The starting design was an 82-residue minibinder, modelled against an SDR family oxidoreductase from Cystobacterineae with its second helix lying across a largely hydrophobic surface. Every structure and outcome here is a computed prediction, and none was measured in the lab.

Target sequence: MSIRNVIVIGGTGDIGRAVVHKLRAEGLRVVCAASDVTTETADCLHVDVTREDSVVALFKRAEAETGPIELLVNCAGVGVFTPLHETSLEDWNRMMDVNLTGTFLCAREAFRRMKPRGGGRIIHIGSVSDHLTLPLNGAYAATKHGVRGLTGVLNEEGKAFGIRATLLSLGAVYTAFWKSRPEFSPADMLAVEDVAQCIWEISIKPPNVRIDELRLVPPQGVL

Starting binder: GANSPNAKEYVLLLRKGGDENLMRRAVKIVKKNFKKEIEEGKISVRAREDDEYVYVYVRSAEYEKEIKETHANLLMFFYGGV

Predicted starting complex, target first:
Amino acid sequence: MSIRNVIVIGGTGDIGRAVVHKLRAEGLRVVCAASDVTTETADCLHVDVTREDSVVALFKRAEAETGPIELLVNCAGVGVFTPLHETSLEDWNRMMDVNLTGTFLCAREAFRRMKPRGGGRIIHIGSVSDHLTLPLNGAYAATKHGVRGLTGVLNEEGKAFGIRATLLSLGAVYTAFWKSRPEFSPADMLAVEDVAQCIWEISIKPPNVRIDELRLVPPQGVL
Amino acid sequence: GANSPNAKEYVLLLRKGGDENLMRRAVKIVKKNFKKEIEEGKISVRAREDDEYVYVYVRSAEYEKEIKETHANLLMFFYGGV
Repeated sequence: MSIRNVIVIGGTGDIGRAVVHKLRAEGLRVVCAASDVTTETADCLHVDVTREDSVVALFKRAEAETGPIELLVNCAGVGVFTPLHETSLEDWNRMMDVNLTGTFLCAREAFRRMKPRGGGRIIHIGSVSDHLTLPLNGAYAATKHGVRGLTGVLNEEGKAFGIRATLLSLGAVYTAFWKSRPEFSPADMLAVEDVAQCIWEISIKPPNVRIDELRLVPPQGVL
Repeated sequence: GANSPNAKEYVLLLRKGGDENLMRRAVKIVKKNFKKEIEEGKISVRAREDDEYVYVYVRSAEYEKEIKETHANLLMFFYGGV
């Protein structure tokens, strides 16, 4: 199956921009979607992943622009890193709403559209916190473990319909966040371009290949 | 300053894995981030480790927000995330 039409959620973030750029350079029709889009274009749309009507509207508009969606890449996420007993309900809810509910809503909409069309691929950006428990990661890890579980169920329910879902668990990625923090060396982090390359490589796997989970880390690993 | 009766000691806990130099790397980052404050006697840093963890102790009467942010940044740097 040759993937042509793509939605990238969180496409204005550092990882998301690199993914959009890479996939467009490979000739794919990519709709970039994000909450900070204020002036929409044919290929760059607003979405609030925490609102069902916004997600439905995004997919309708994206398919009007490109045709049937064959790949969803979800790069949206938010992290607040505090001790669990000091984590406010507001921060907890924001992480749950964006990282978990938002992932569910986007995946559900993609699944609904891919199912009658013989399938597609869904790529979720995970974290080492989707399988490890770390200090300060309480709410964040809960959401990322949840995304891991959701991704597995998407594969189990989707396999009869040609729907494949991949959890791409990332180690540290060099983004704009680190540029003002020179004590943290880029040489010890993934480049956003390497993440985007990996996503491209997943997207071109033949239909008889399913990648359930992939861990992409700098050469020193996690820790 | 760091020797003040108001000073608190913050523990920046890092879980060990395969990096044998984790404590040295973590301490280097913390000392670089707070270089001025250490030179002025406002922050002191010490560390130890056991089989499972590196403990970076940061003592100060001020800078609680910056110390907590440094811990979160260390975790993101060594363990990753988006």

On that helix, the binder's Met76 and Phe77 sat among the target's aromatic residues Phe81, Phe177, Trp178 and Phe184, while His71, Leu75 and Tyr79 covered the target loop from Leu134 to Leu136. The first helix set Ile29, Lys32 and Asn33 against the target's Glu183, and a binder loop reached the target's last residue, Leu223. Each round made substitutions in the incumbent, the best design so far, and was compared with it.

## Round 1: L13M

L13M, in the binder's first strand, left predicted affinity about where it was. Leu13 only grazed the target's Pro135, and the more flexible methionine did the same. The binder's Arg15 picked up a contact with the target's Leu134, but the starting design remained the incumbent.

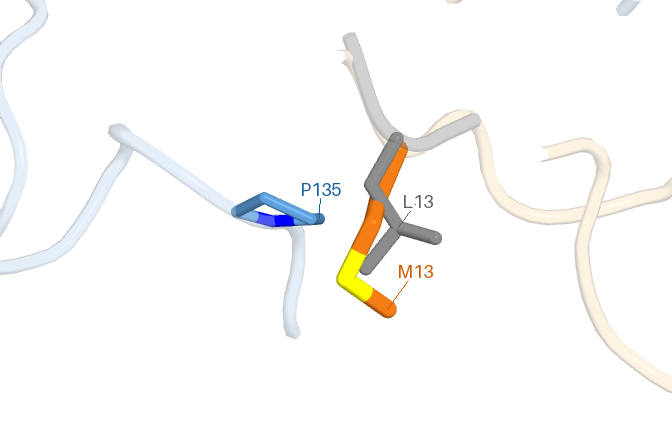
L13M beside the target's Pro135, with the old side chain in gray, the new one in orange and the target in blue. Throughout, dashed lines are the polar contacts of just the one model drawn; the description keeps to bonds found in a majority of the models.

## Round 2: N73Y

With N73Y in the second helix, predicted affinity held steady. Asn73 had rested against the target's Phe177, Trp178 and Phe184. Tyrosine kept both phenylalanines and traded Trp178 for Arg181, so the larger ring seems to have shifted the packing without improving it. The substitution was not kept.

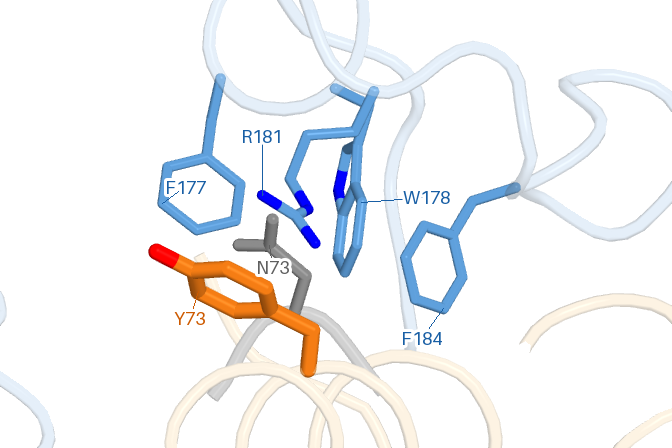
N73Y with the target's Phe177, Trp178, Arg181 and Phe184.

## Round 3: I29F

The first-helix substitution I29F lowered predicted affinity. Ile29 had nestled against the target's Glu183 and Phe184, whereas the phenylalanine could not be placed reliably. A rigid ring may fit poorly where a compact, branched side chain sat, though the uncertain geometry makes that a guess. Ile29 stayed.

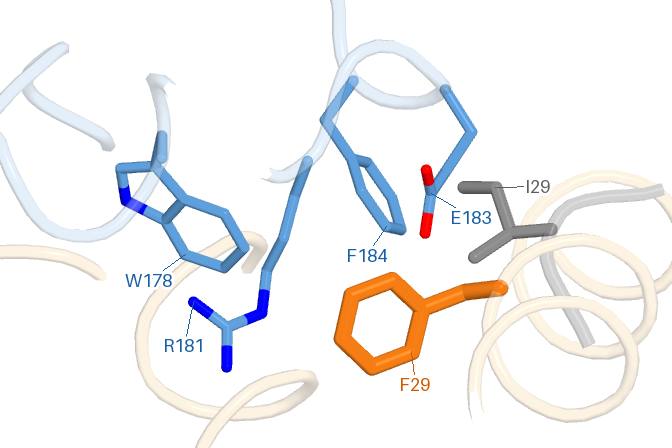
I29F with the target's Trp178, Arg181, Glu183 and Phe184.

## Round 4: I29N and K32Y

I29N and K32Y went into the first helix together, and predicted affinity fell. Both original residues had touched the target's Glu183, with Ile29 also reaching Phe184, but neither replacement had a dependable position in the model. Polar asparagine would plausibly be a poorer partner for Phe184, although the tyrosine could also be responsible. Both were discarded.

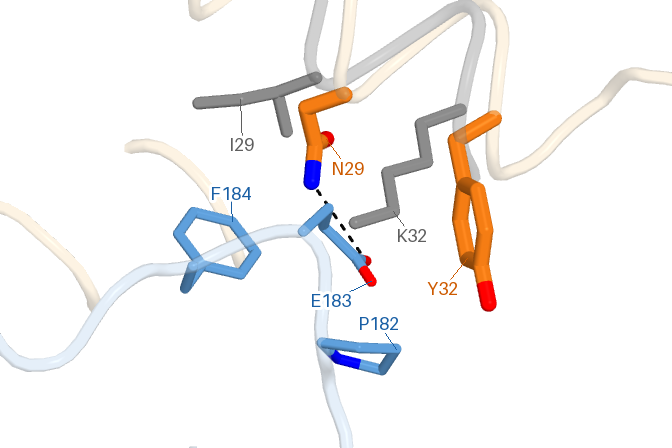
I29N and K32Y with the target's Pro182, Glu183 and Phe184.

## Round 5: G17V

G17V, in the loop after the first strand, raised predicted affinity. Glycine, with no side chain, had only brushed the target's Leu223. Valine settled against the target's Leu132, Val222 and Leu223, and its backbone hydrogen-bonded to that of Leu223.

Nearby, the binder's Leu13 closed onto the target's Pro135, and its Arg15 engaged the target's Thr133 and Leu134. Covering a hydrophobic patch probably helped seat the neighbouring strand as well. This variant became the incumbent.

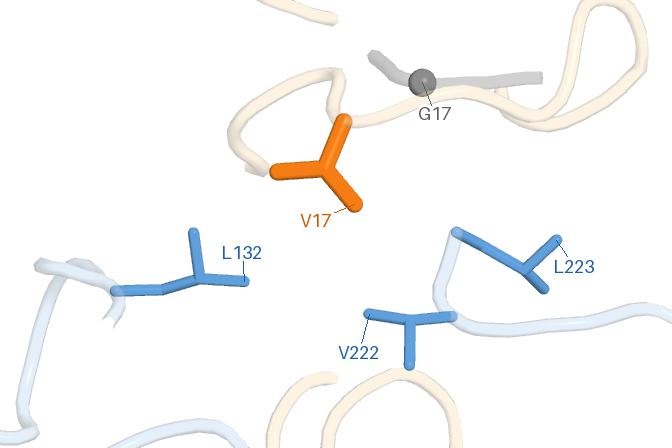
G17V with the target's Leu132, Val222 and Leu223.

## Round 6: R15K and N33R

Pairing R15K in the first strand with N33R in the first helix brought a rise in predicted affinity. Lys15 kept arginine's hydrogen bond to the backbone of the target's Thr133, but lost the other bond to that residue and the packing against Leu134. Arg33 leaned on the target's Glu183, as asparagine had.

A positive charge beside that glutamate may have helped, but the contacts offer no clear explanation, and neither substitution was tested alone. Both were carried forward.

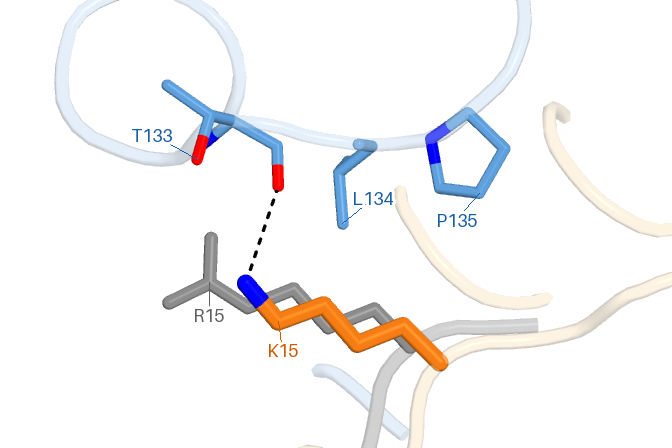
R15K with the target's Thr133, Leu134 and Pro135.

## Round 7: N73D

N73D made no appreciable difference to predicted affinity. Aspartate kept asparagine's contact with the target's Phe184, left Phe177 and formed a salt bridge with Arg181. The binder's Arg33 gained a salt bridge to the target's Glu183 but also came close to the positive Arg181, and the binder's Lys32 lost a hydrogen bond to the backbone of the target's Pro182. Gains and losses may have cancelled, and the incumbent stood.

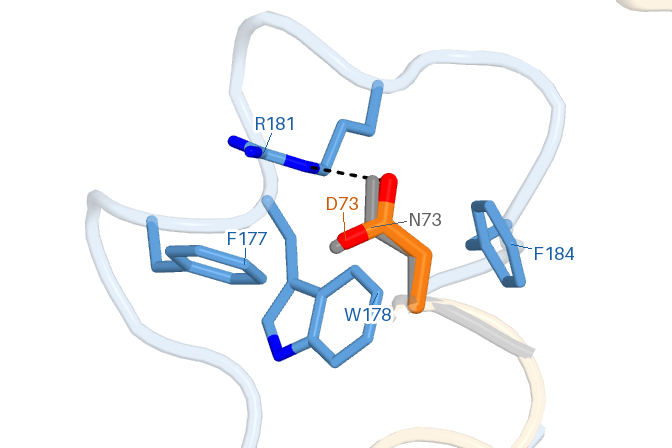
N73D with the target's Phe177, Trp178, Arg181 and Phe184.

## Round 8: N73W

After N73W, predicted affinity was essentially unchanged. Tryptophan retained the contacts with the target's Phe177 and Phe184 and added Arg181, while the binder's Arg33 formed a salt bridge with the target's Glu183. An acid and two aromatics had now fared much like asparagine, suggesting a tolerant position. Asn73 was retained.

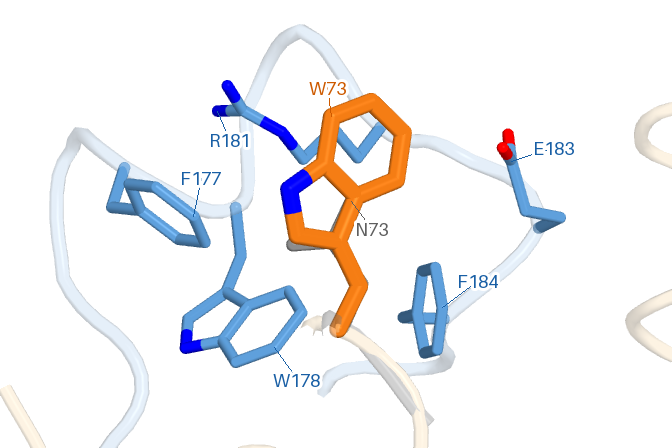
N73W with the target's Phe177, Trp178, Arg181, Glu183 and Phe184.

## Round 9: V17F

The loop substitution V17F neither raised nor lowered predicted affinity noticeably. In the incumbent, Val17 touched the target's Val222 and Leu223 and made the backbone hydrogen bond to Leu223. Phenylalanine preserved all of this and also reached the target's Leu132 and Leu134. Valine apparently already supplied most of the benefit available here, and it stayed.

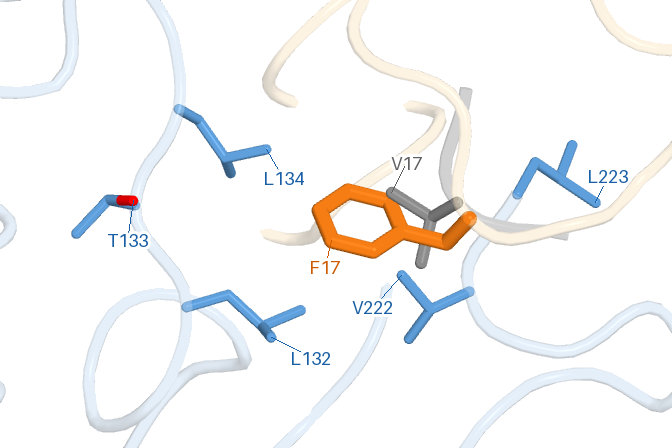
V17F with the target's Leu132, Thr133, Leu134, Val222 and Leu223.

## Round 10: H71S and F77W

When H71S and F77W were made in the second helix, predicted affinity fell sharply. The short serine hardly reached the target's Leu136, where histidine had packed. Trp77 kept phenylalanine's contacts with the target's Trp178, Phe184, Asp188 and Met189 and extended to Leu223.

Elsewhere, the binder's Val17 lost its packing and backbone bond with Leu223, and its Lys68 lost a salt bridge to the target's Glu86. The bigger ring may have nudged the binder out of place, but this round could not separate that from the loss of histidine. Neither substitution was kept.

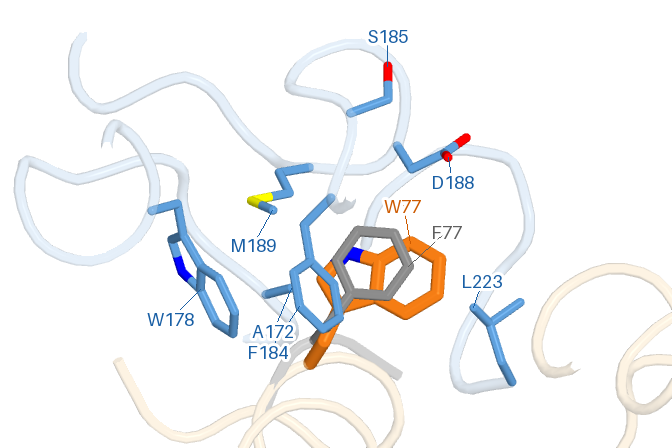
F77W with the target's Trp178, Phe184, Asp188, Met189 and Leu223.

## Round 11: E20D and M76R

E20D in the loop and M76R in the second helix together left predicted affinity level. Binder position 20 had no lasting contact with the target as either acid. Arg76 lay against the target's Phe81, Phe177 and Trp178, just as methionine had, perhaps because arginine's long chain and flat charged tip also suit aromatic rings. The incumbent was unchanged.

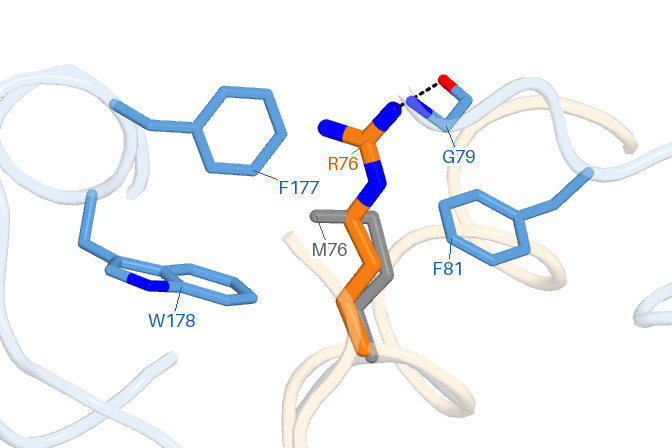
M76R with the target's Gly79, Phe81, Phe177 and Trp178.

## Round 12: D19V

With D19V in the same loop, predicted affinity rose. Asp19 had pressed against the target's Leu223, whereas valine only skimmed Gln220, Gly221 and Val222. The binder's Lys15 gained a hydrogen bond to the target's Thr133, and its Arg25 traded a salt bridge with the target's Asp188 for packing on Gln220. The binder's Val17 stopped packing against Val222 and Leu223.

These mixed changes do not readily explain the gain. One possibility is that an acid was unwelcome beside the target's hydrophobic tail and terminal carboxylate. Val19 joined the incumbent.

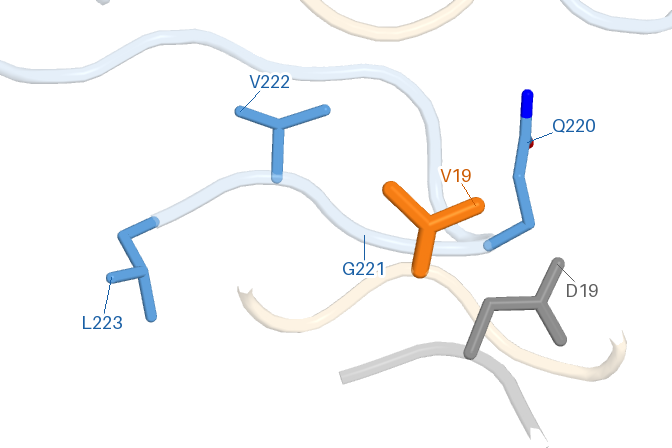
D19V with the target's Gln220, Gly221, Val222 and Leu223.

## Round 13: F77W

F77W, this time alone, caused a steep fall in predicted affinity. Tryptophan touched the same target residues as phenylalanine, namely Trp178, Phe184, Asp188 and Met189, so the contacts themselves reveal little. Its larger ring probably fits that space poorly. The result suggests that F77W could account for the fall in round 10, though it does not show that H71S was harmless. Phe77 stayed.

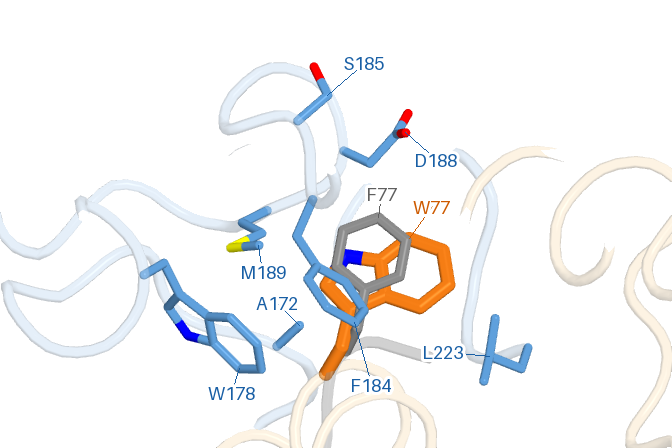
F77W with the target's Ala172, Trp178, Phe184, Asp188 and Met189.

## Round 14: N73Y and Y79I

Combining N73Y and Y79I in the second helix sent predicted affinity far below the incumbent's. Tyr73 added the target's Trp178 and Arg181 to asparagine's contacts and hydrogen-bonded to Arg181. Ile79 met the target's Val128 and Leu134, as Tyr79 had, but the binder's Lys15 lost its hydrogen bonding to the target's Thr133.

Because N73Y had been neutral in the starting design, suspicion falls on Y79I, whose shorter side chain may support this region less well. It was not tested alone, however, and the pair was dropped.

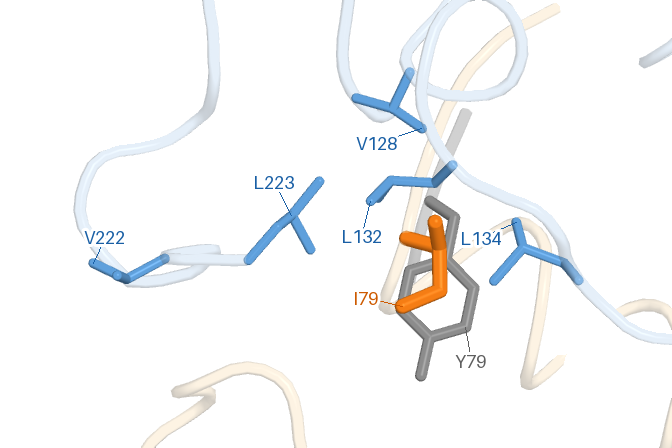
Y79I with the target's Val128, Leu132, Leu134, Val222 and Leu223.

## Round 15: K31A and L75F

K31A in the first helix and L75F in the second lifted predicted affinity. Binder position 31 made no consistent target contact before or after. Leu75 had touched the target's Pro135 and Leu136, while phenylalanine gave up Pro135 and spread across Phe81, Leu134, Leu136 and Asn137. The binder's Val82 also gained a backbone hydrogen bond to the target's Tyr140.

The ring's broader packing is the likelier cause, but a contribution from helix-friendly alanine cannot be excluded. Both substitutions were kept.

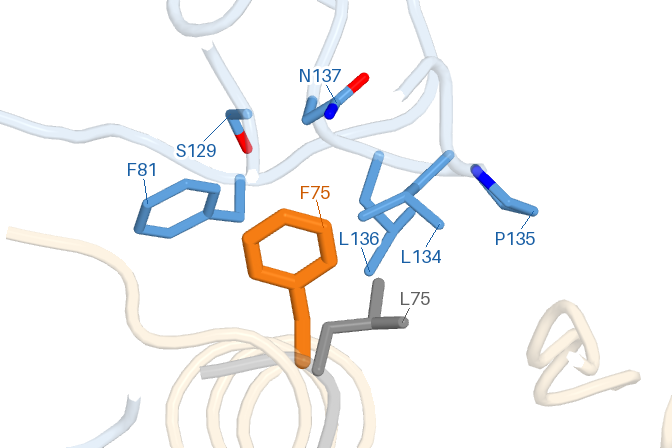
L75F with the target's Phe81, Leu134, Pro135, Leu136 and Asn137.

## What this target wants

The best design came from round 15 and carried R15K, G17V, D19V, K31A, N33R and L75F. Its predicted affinity was far above that of the starting design, and its interface was modelled with confidence.

Final binder: GANSPNAKEYVLLLKKVGVENLMRRAVKIVAKRFKKEIEEGKISVRAREDDEYVYVYVRSAEYEKEIKETHANLFMFFYGGV

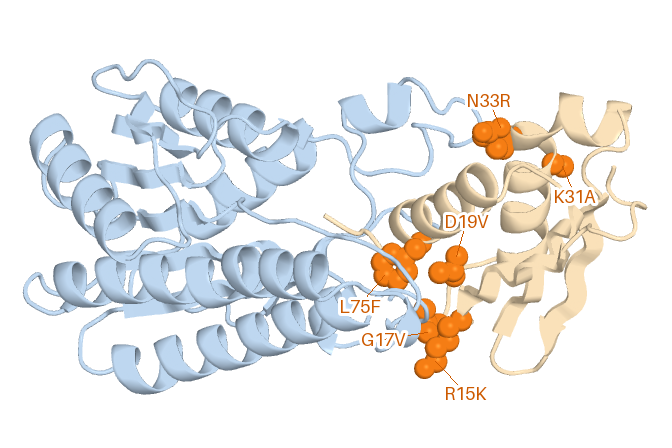
The whole final complex, with the target in pale blue, the binder in pale orange and the side chains that differ from the start as orange spheres.

The predictions favor a binder whose second helix supplies well-fitted hydrophobic side chains. Phenylalanine suits position 77, against the target's Trp178 and Phe184, and probably position 75, between the target's Phe81 and Leu136. Tyr79 appears worth keeping, and methionine or arginine can serve at 76. Position 73 accepted varied side chains without a predicted gain.

Beyond that helix, the predictions favor a hydrophobic residue at binder position 17, where valine was enough, and valine over aspartate at 19. They also support Ile29 against the target's Phe184, and the combination of Lys15 and Arg33, which sit by the target's Thr133 and Glu183 respectively.

The clearest thing to avoid is tryptophan at binder position 77. Phenylalanine at 29 also lowered predicted affinity, as did the pairs containing Ile79 or Asn29. Extra bulk or extra contacts alone were a poor guide, and the modelled interface seems to reward side chains whose size and shape match each patch of the target.